# Fitting a Helical Binder to a Greasy Face with a Charged Rim

The target is a four helix bundle protein from Candidatus Amesbacteria. The face to be bound poses a mixed problem. Its middle is mostly leucine, isoleucine and threonine, which calls for well-fitted nonpolar side chains. Its edges carry acidic and basic residues, which call for partners of opposite charge. A binder has to satisfy both at once. Every structure and every effect on binding described here is a plausible estimate from a structure prediction model, not a laboratory measurement.

Target sequence: MNKKVFTNQLLRSTTSIGANFEEATESQTGKDVIYKLSVVKKEAKENLYWLDLISEAFPVLKVNCATLLQENVELIRIFASIISKKKANLNY

Starting binder sequence: ESEIILLLLAGLRAVIRIIRRGRRNRESFDEKIDMLEYVREAFRDGGDDEAAEMLQRLIEIVRRLR

The binder is a small three-helix protein. Its first and third helices supply most of the contacts. Each variant below is built on the best design so far and compared with it.

## The third helix against Leu11 and Phe21

The first variant combines L55N and L65M. In the binder, Leu55 rests on the target's Leu11, and Leu65 sits further along the helix against the target's Phe21 and Glu22. The affinity class for this pair is predicted to be strongly compromised, so the starting design stands. Asn55 now only grazes Leu11, and Met65 moves to the target's Gly18. A polar amide is probably a poor partner for a leucine, though the pair doesn't show which replacement costs more.

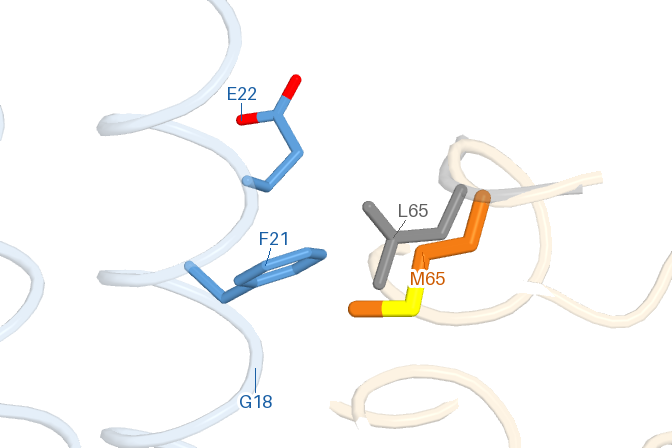
Close-up of L65M, old side chain gray and new one orange, with the target's Gly18, Phe21 and Glu22 in blue. Here and below, any dashes link polar atoms that lie close in one sampled model; the text goes by what most predictions agree on, which may be fewer bonds.

The next variant joins A51P and L58V. The binder's Ala51 lightly brushes the target's Asn8 and Leu11, while Leu58 covers the target's Thr14 and Thr15. Evaluated together, these replacements give a binder predicted to bind far more weakly than the best design so far, which is kept. The model settles on no reliable placement, so there are no new contacts to read. Proline fits poorly inside a helix, which may be part of the trouble.

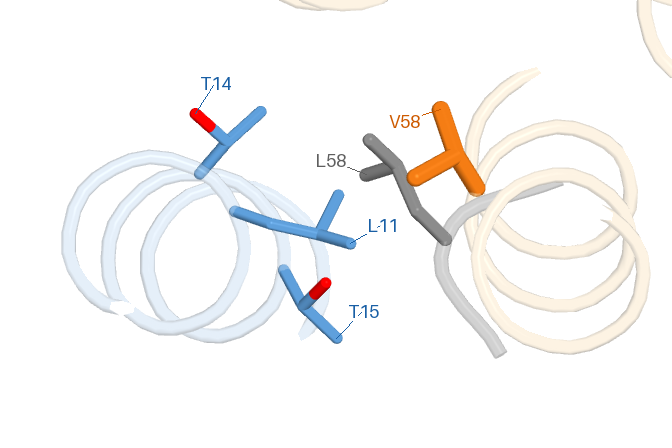
Close-up of L58V beside the target's Leu11, Thr14 and Thr15.

## The first helix, from Glu71 to Leu10

On the binder's first helix, R13P and R17K come together. Arg13 lies on the target's Thr67 and forms a salt bridge with Glu71, and Arg17 pairs with the same glutamate. Judged against the best design so far, the two are expected to confer greatly diminished binding, and they are dropped. Again no trustworthy pose emerges. Lysine keeps the positive charge at 17, so the mid-helix proline is the likelier suspect, but nothing here isolates it.

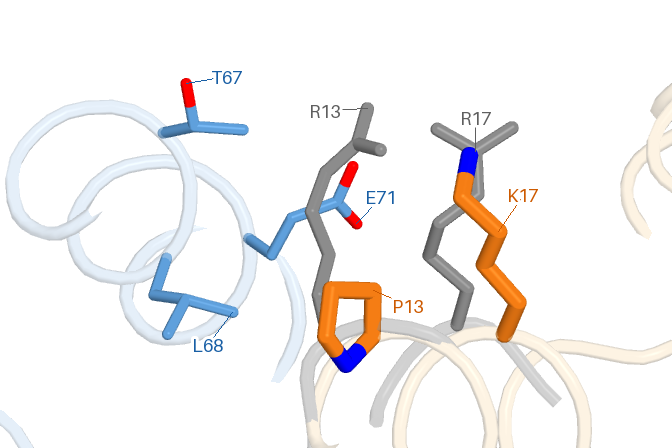
Close-up of R13P and R17K near the target's Thr67, Leu68 and Glu71.

I19T is paired with L65M. The binder's Ile19 touches the target's Ile17, Phe21, Leu75 and Phe79, and Leu65 again meets Phe21 and Glu22. The predicted affinity class is compromised, plainly but not drastically, and neither replacement is kept. Thr19 loses Phe79, and Met65 loses Glu22. Threonine is smaller and more polar than isoleucine, which likely suits this greasy patch less well.

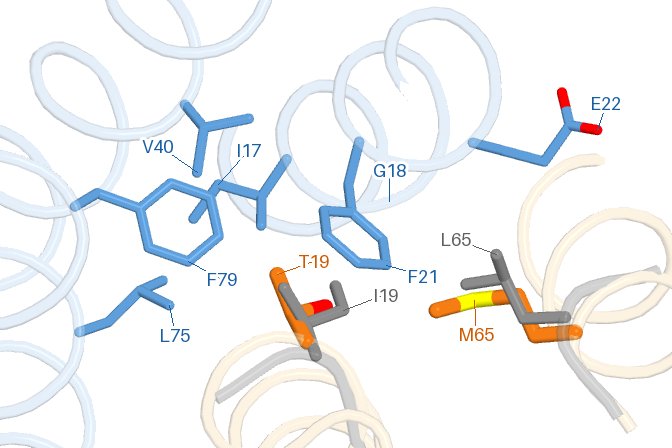
Close-up of I19T and L65M among the target's Ile17, Phe21, Leu75 and Phe79.

Next come L9V and R13Y. The binder's Leu9 fills in against the target's Leu61 and Asn64, and Arg13 holds Thr67 and Glu71 as before. Evaluated as a pair, they give a binder modelled as binding far more weakly than the best design so far, which remains in place. Val9 keeps Asn64 but loses Leu61. Tyr13 gains Leu68 but has no charge to offer Glu71, and Arg17's salt bridge to that residue also disappears. The shorter side chain and the missing charge may both contribute.

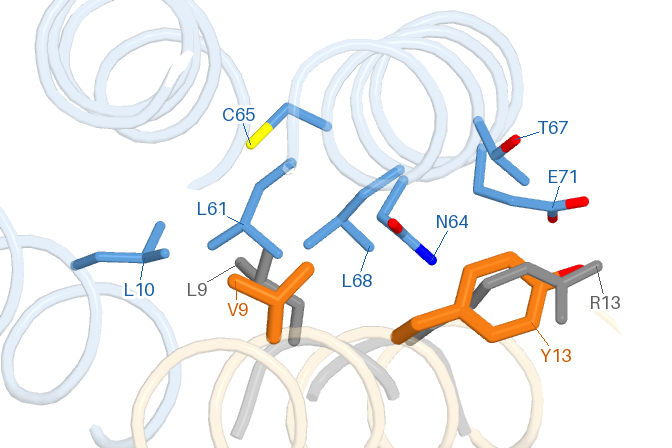
Close-up of L9V and R13Y with the target's Leu61, Asn64, Leu68 and Glu71.

S2M and L12R follow. The binder's Ser2, in the leading loop, only skims the target's Phe58, Val60 and Leu61. Leu12 sits on the target's Leu10 and Thr14. Judged against the best design so far, this pair is predicted to confer much diminished binding, and it goes no further. No confident arrangement is found. Placing a charged arginine where a leucine faced nonpolar neighbors is a reasonable suspect.

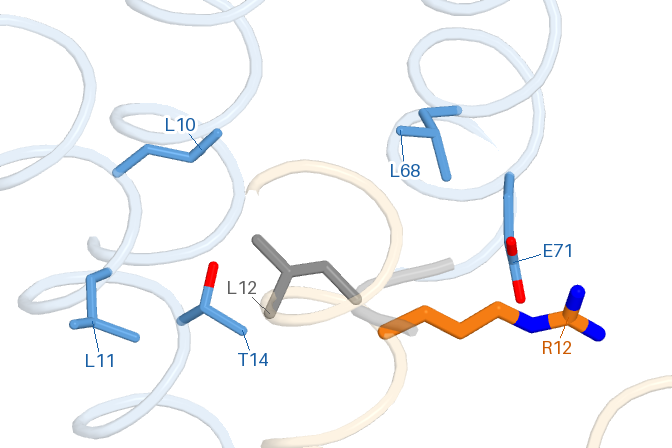
Close-up of L12R near the target's Leu10, Leu11 and Thr14.

## The acidic rim, the loop and the third helix

R20K and D48N address two edges. The binder's Arg20 bridges to the target's Glu71 and lies along Glu74, Leu75 and Ile78. Asp48, in a loop, forms a salt bridge with the target's Lys4. The predicted affinity class is improved, so Lys20 and Asn48 are carried forward. Lys20 now pairs with both Glu71 and Glu74, while Asn48 gives up Lys4 for a hydrogen bond to the target's Asn8. The second charge pairing could explain the gain, but the two replacements are not separated.

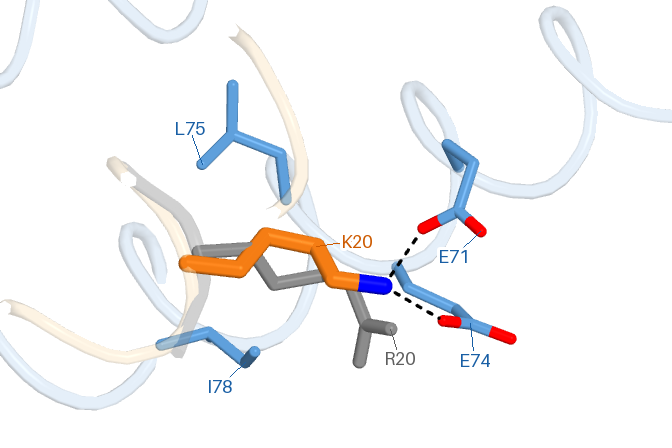
Close-up of R20K with the target's Glu71, Glu74, Leu75 and Ile78.

On this updated design, L12S is combined with M54L. Leu12 still covers the target's Leu10 and Thr14, and the binder's Met54 spans Asn8, Leu11 and Arg12. Evaluated here, the pair yields a binder predicted to bind far more weakly than the best design so far, which is retained. Ser12 keeps a hydrogen bond to Thr14 but loses Leu10, and Leu54 holds only Leu11. One polar contact probably doesn't repay the lost nonpolar surface.

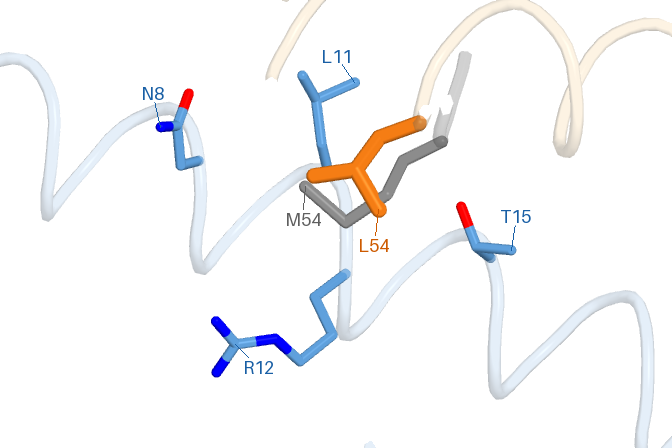
Close-up of M54L beside the target's Asn8, Leu11, Arg12 and Thr15.

G46L and L65M are next. The binder's Gly46, on the second helix, has no steady contact with the target, and Leu65 rests on Phe21 and Glu22. Judged against the best design so far, they are expected to confer diminished binding, and both are set aside. Leu46 still finds no partner. Met65 shifts to Gly18, and the salt bridge between the binder's Arg64 and the target's Glu22 is lost. That lost charge pairing may matter.

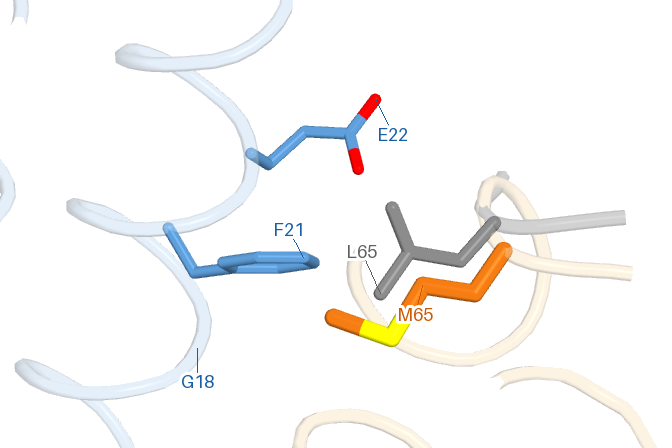
Close-up of L65M with the target's Gly18, Phe21 and Glu22.

## The N-terminal end and the leucine-lined center

S2N and I4Q change the binder's leading end. Ser2 touches the target's Phe58, and Ile4 has no lasting contact. The predicted affinity class is improved, and Asn2 and Gln4 join the best design so far. The contacts don't explain why: Asn2 merely grazes Phe58, Gln4 touches nothing steadily, and small gains elsewhere are offset by losses.

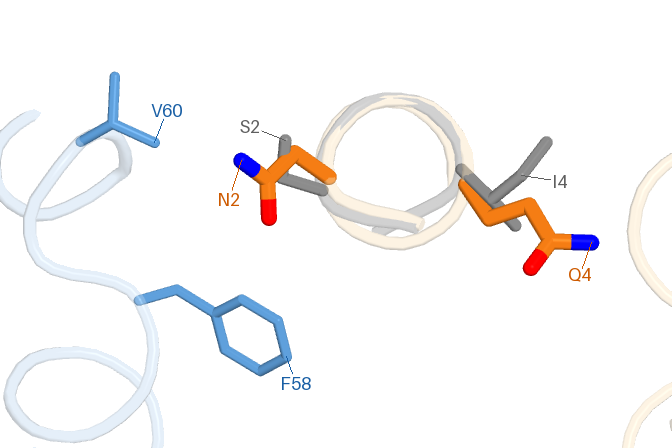
Close-up of S2N and I4Q near the target's Phe58 and Val60.

K20M is then tested with L55W. Lys20 holds its salt bridges to Glu71 and Glu74, and Leu55 lies on Leu11. Evaluated together, they make a binder computed to bind far more weakly than the best design so far, which is unchanged. Met20 still touches Glu74 and Leu75 but can't form a salt bridge. Trp55 adds Thr14, yet Leu9 loses both Leu61 and Asn64. The missing charge and the bulk of tryptophan are both plausible causes.

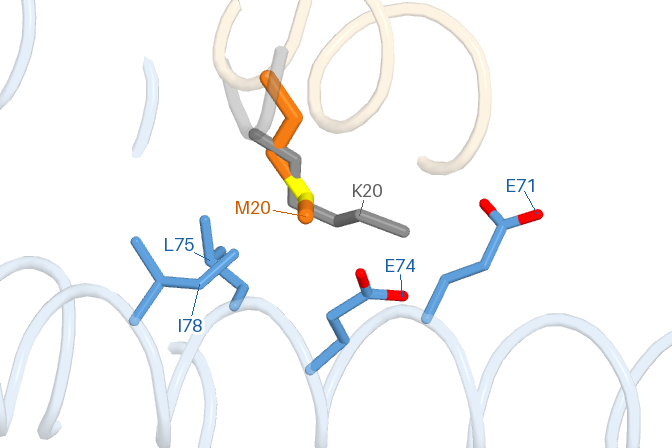
Close-up of K20M with the target's Glu71, Glu74, Leu75 and Ile78.

L8F and N48D form the next variant. The binder's Leu8 lightly touches the target's Thr7 and Leu11, and Asn48 grazes Lys4 and Asn8. Judged against the best design so far, the pair is predicted to confer much diminished binding and is not adopted. Phe8 gains fuller contact with Thr7, Leu10 and Leu11, and Asp48 regains the Lys4 salt bridge. However, Ile5 loses Thr7 and Phe58, and Leu9 loses Leu61. The larger ring may be crowding its neighbors.

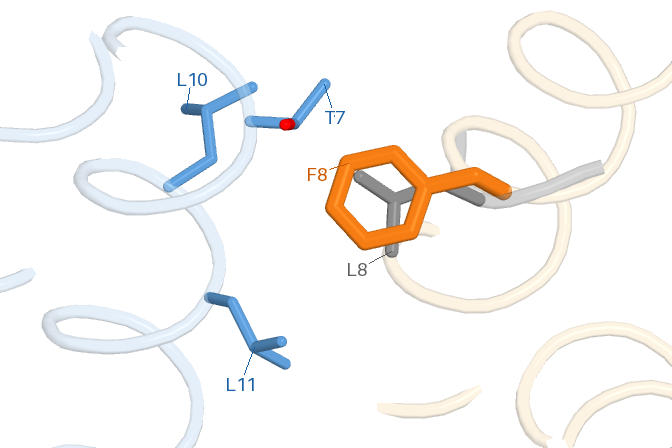
Close-up of L8F against the target's Thr7, Leu10 and Leu11.

L9F accompanies M54L. Leu9 touches the target's Leu61, Asn64 and Cys65, and Met54 again spans Asn8, Leu11 and Arg12. The affinity class is predicted to be compromised, by a plain margin, and the previous residues stay. Phe9 reaches Leu10, Ile54 and Leu68 but gives up Leu61, while Leu54 loses Asn8. More contacts don't bring a better prediction here, perhaps because phenylalanine is too bulky for the space.

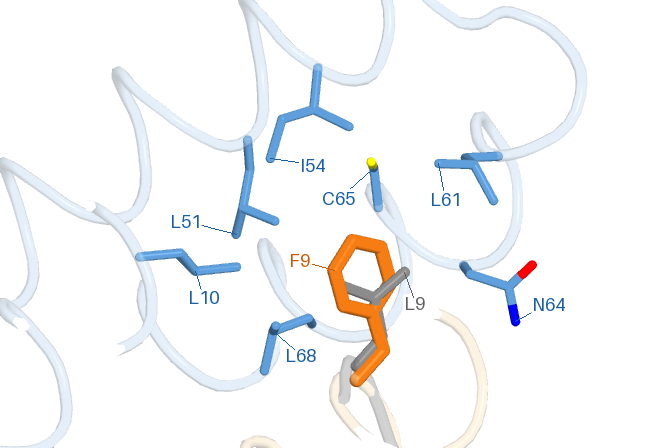
Close-up of L9F among the target's Ile54, Leu61, Asn64, Cys65 and Leu68.

## From Glu71 across to Gly18

R17Q is also tried with M54L. Arg17 carries a salt bridge to Glu71, and Met54 has the contacts just described. Evaluated as a pair, they give a binder predicted to bind about as strongly as the best design so far, which is kept. Gln17 stays on Glu71 through a hydrogen bond, and Leu54 retains Leu11 and Arg12. A polar side chain that still engages Glu71 may be enough at this position.

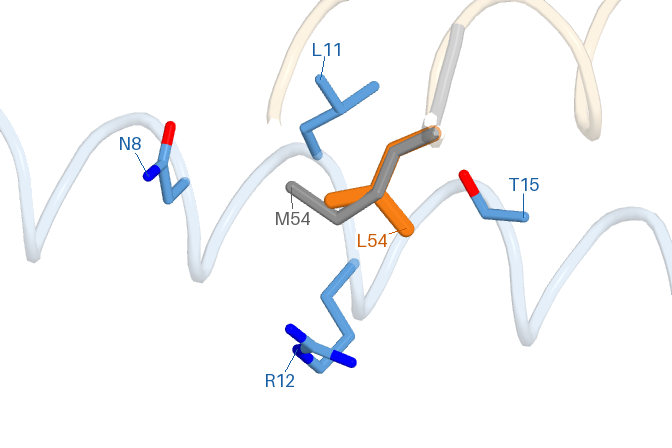
Close-up of M54L with the target's Asn8, Leu11, Arg12 and Thr15.

On the third helix, L58F is combined with I61V. Leu58 lightly meets the target's Leu11, Thr14 and Thr15, and the binder's Ile61 covers Gly18 and Ala19. Judged against the best design so far, they are expected to confer far weaker binding, and neither is retained. Phe58 presses more fully on the same three residues, and Val61 keeps both of its own. Leu12 loses Leu11, however, and Ile19 loses Ile17, so the aromatic ring's size may disturb the fit.

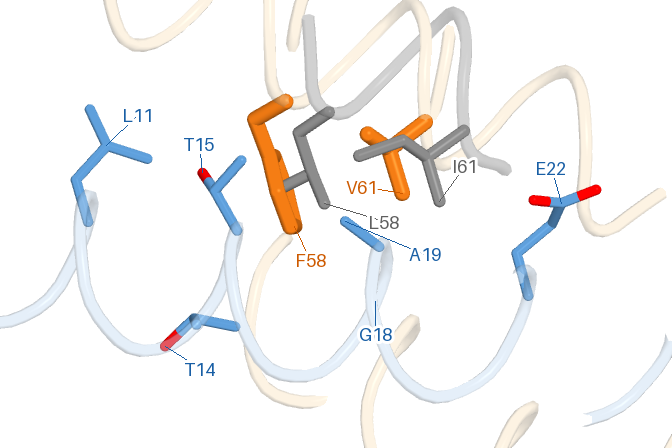
Close-up of L58F and I61V with the target's Leu11, Thr14, Thr15, Gly18 and Ala19.

L8Q and K20F are tested together. Leu8 brushes Thr7 and Leu11, and Lys20 pairs with Glu71 and Glu74. The predicted affinity class is strongly compromised, and the best design so far stands. No dependable pose is available to show new contacts. Phenylalanine can't replace lysine's charge beside two glutamates, which probably hurts, while the share due to Gln8 is unknown.

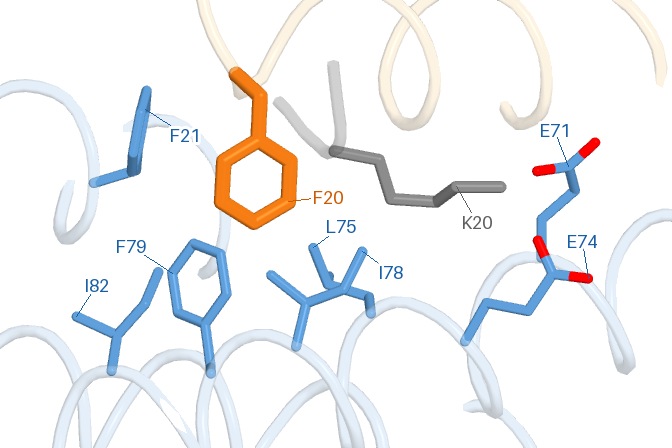
K20F laid onto the earlier design's pose, near the target's Glu71, Glu74, Leu75 and Ile78.

## The leading turn and the heart of the first helix

I5L and R13L both place leucine on the first helix. The binder's Ile5 touches the target's Thr7, Phe58 and Leu61, and Arg13 holds Thr67 and Glu71, the latter by a salt bridge. Evaluated together, they give a binder predicted to bind more strongly than the best design so far, and both are carried forward. Leu5 keeps Phe58 and Leu61. Leu13 gives up the salt bridge but gains Leu68, a natural nonpolar partner. Nearby, Glu1's backbone and Asn2 each gain a hydrogen bond to the target's Lys3. The credit can't be divided.

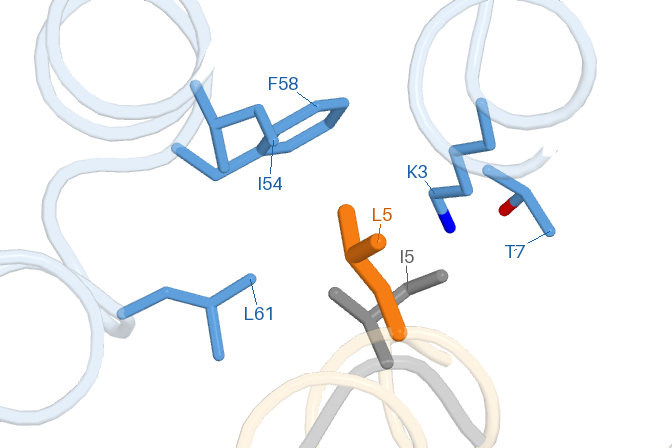
Close-up of I5L near the target's Lys3, Thr7, Phe58 and Leu61.

L12S and M54L return on this new background. Leu12 covers Leu10 and Thr14, and Met54 spans Asn8, Leu11 and Arg12. Judged against the best design so far, they are predicted to confer much diminished binding, and are left out. Ser12 bonds to Thr14 and touches Leu68 but again loses Leu10, while Leu54 loses Asn8. Serine's small, polar side chain is the likelier weakness.

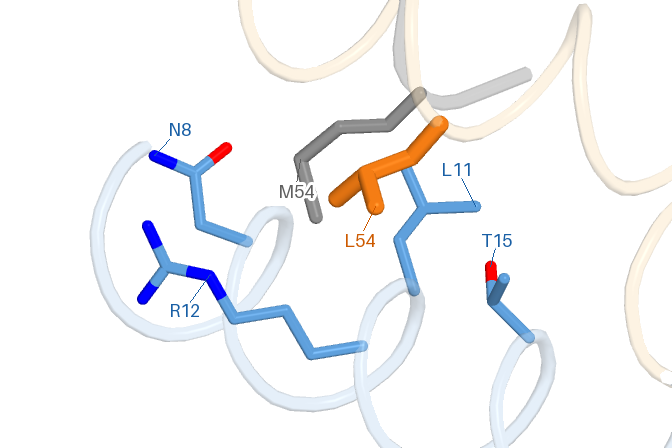
Close-up of M54L with the target's Asn8, Leu11, Arg12 and Thr15.

L8A is paired with L9I. Leu8 now rests firmly on Thr7, Leu10 and Leu11, and Leu9 on Leu61 and Asn64. The affinity class is predicted to be strongly compromised, so the best design so far is unchanged. Ala8 touches the same three residues, though with a much smaller side chain. Ile9 gains Leu68 but loses Leu61. Reduced nonpolar coverage is a reasonable explanation.

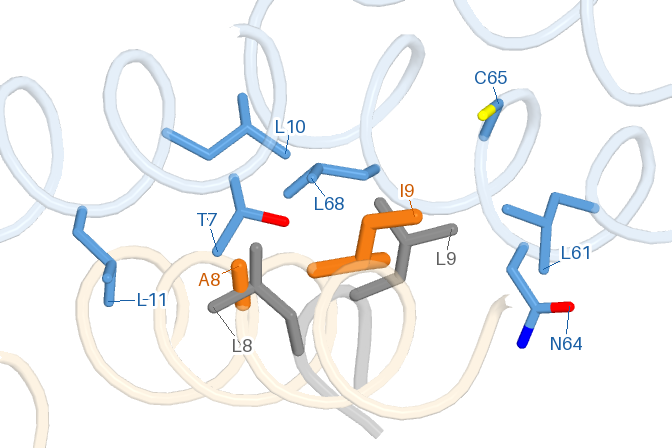
Close-up of L8A and L9I with the target's Thr7, Leu10, Leu11, Leu61 and Asn64.

The best design overall is therefore the one carrying S2N, I4Q, I5L, R13L, R20K and D48N. It is predicted to bind far more strongly than the starting design.

Final binder sequence: ENEQLLLLLAGLLAVIRIIKRGRRNRESFDEKIDMLEYVREAFRDGGNDEAAEMLQRLIEIVRRLR

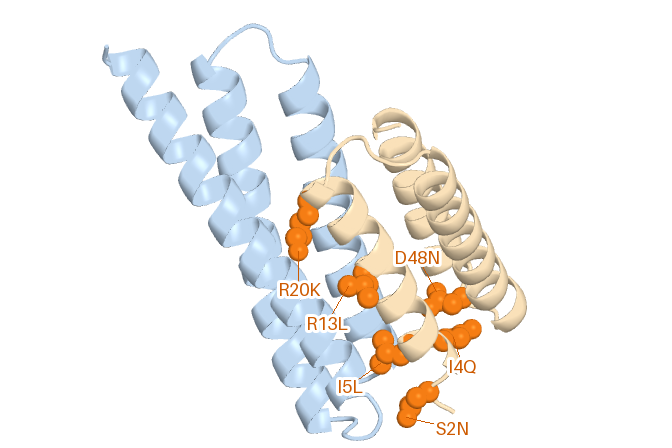
The whole final complex, target pale blue and binder pale orange, with side chains that differ from the start as orange spheres.

## What this target wants from a binder

The predictions favor a first helix lined with leucine. Leu8 and Leu9 face the target's leucine-rich center, and every replacement tried at either position came in a weaker variant, whether larger, smaller, polar or merely reshaped. Leu12 should stay nonpolar: both serine and arginine accompany large predicted losses. Leucine at 5 and 13 looks favorable, though the two were only tested together.

At the acidic rim, position 20 wants a positive charge, and lysine can serve both Glu71 and Glu74. Position 17 needs a side chain that engages Glu71, and glutamine may do this as well as arginine.

On the third helix, the predictions favor leucine at 55, 58 and 65 and tolerate either methionine or leucine at 54. Ile19, on the first helix, appears better than threonine beside Phe79. Asparagine at 48 looks preferable to aspartate, although both comparisons included a second change.

Three things are best avoided: proline within the helices, polar side chains against the leucine-rich center, and bulky aromatics there, even when they add contacts. Since nearly every variant joins two replacements, these remain leanings rather than rules.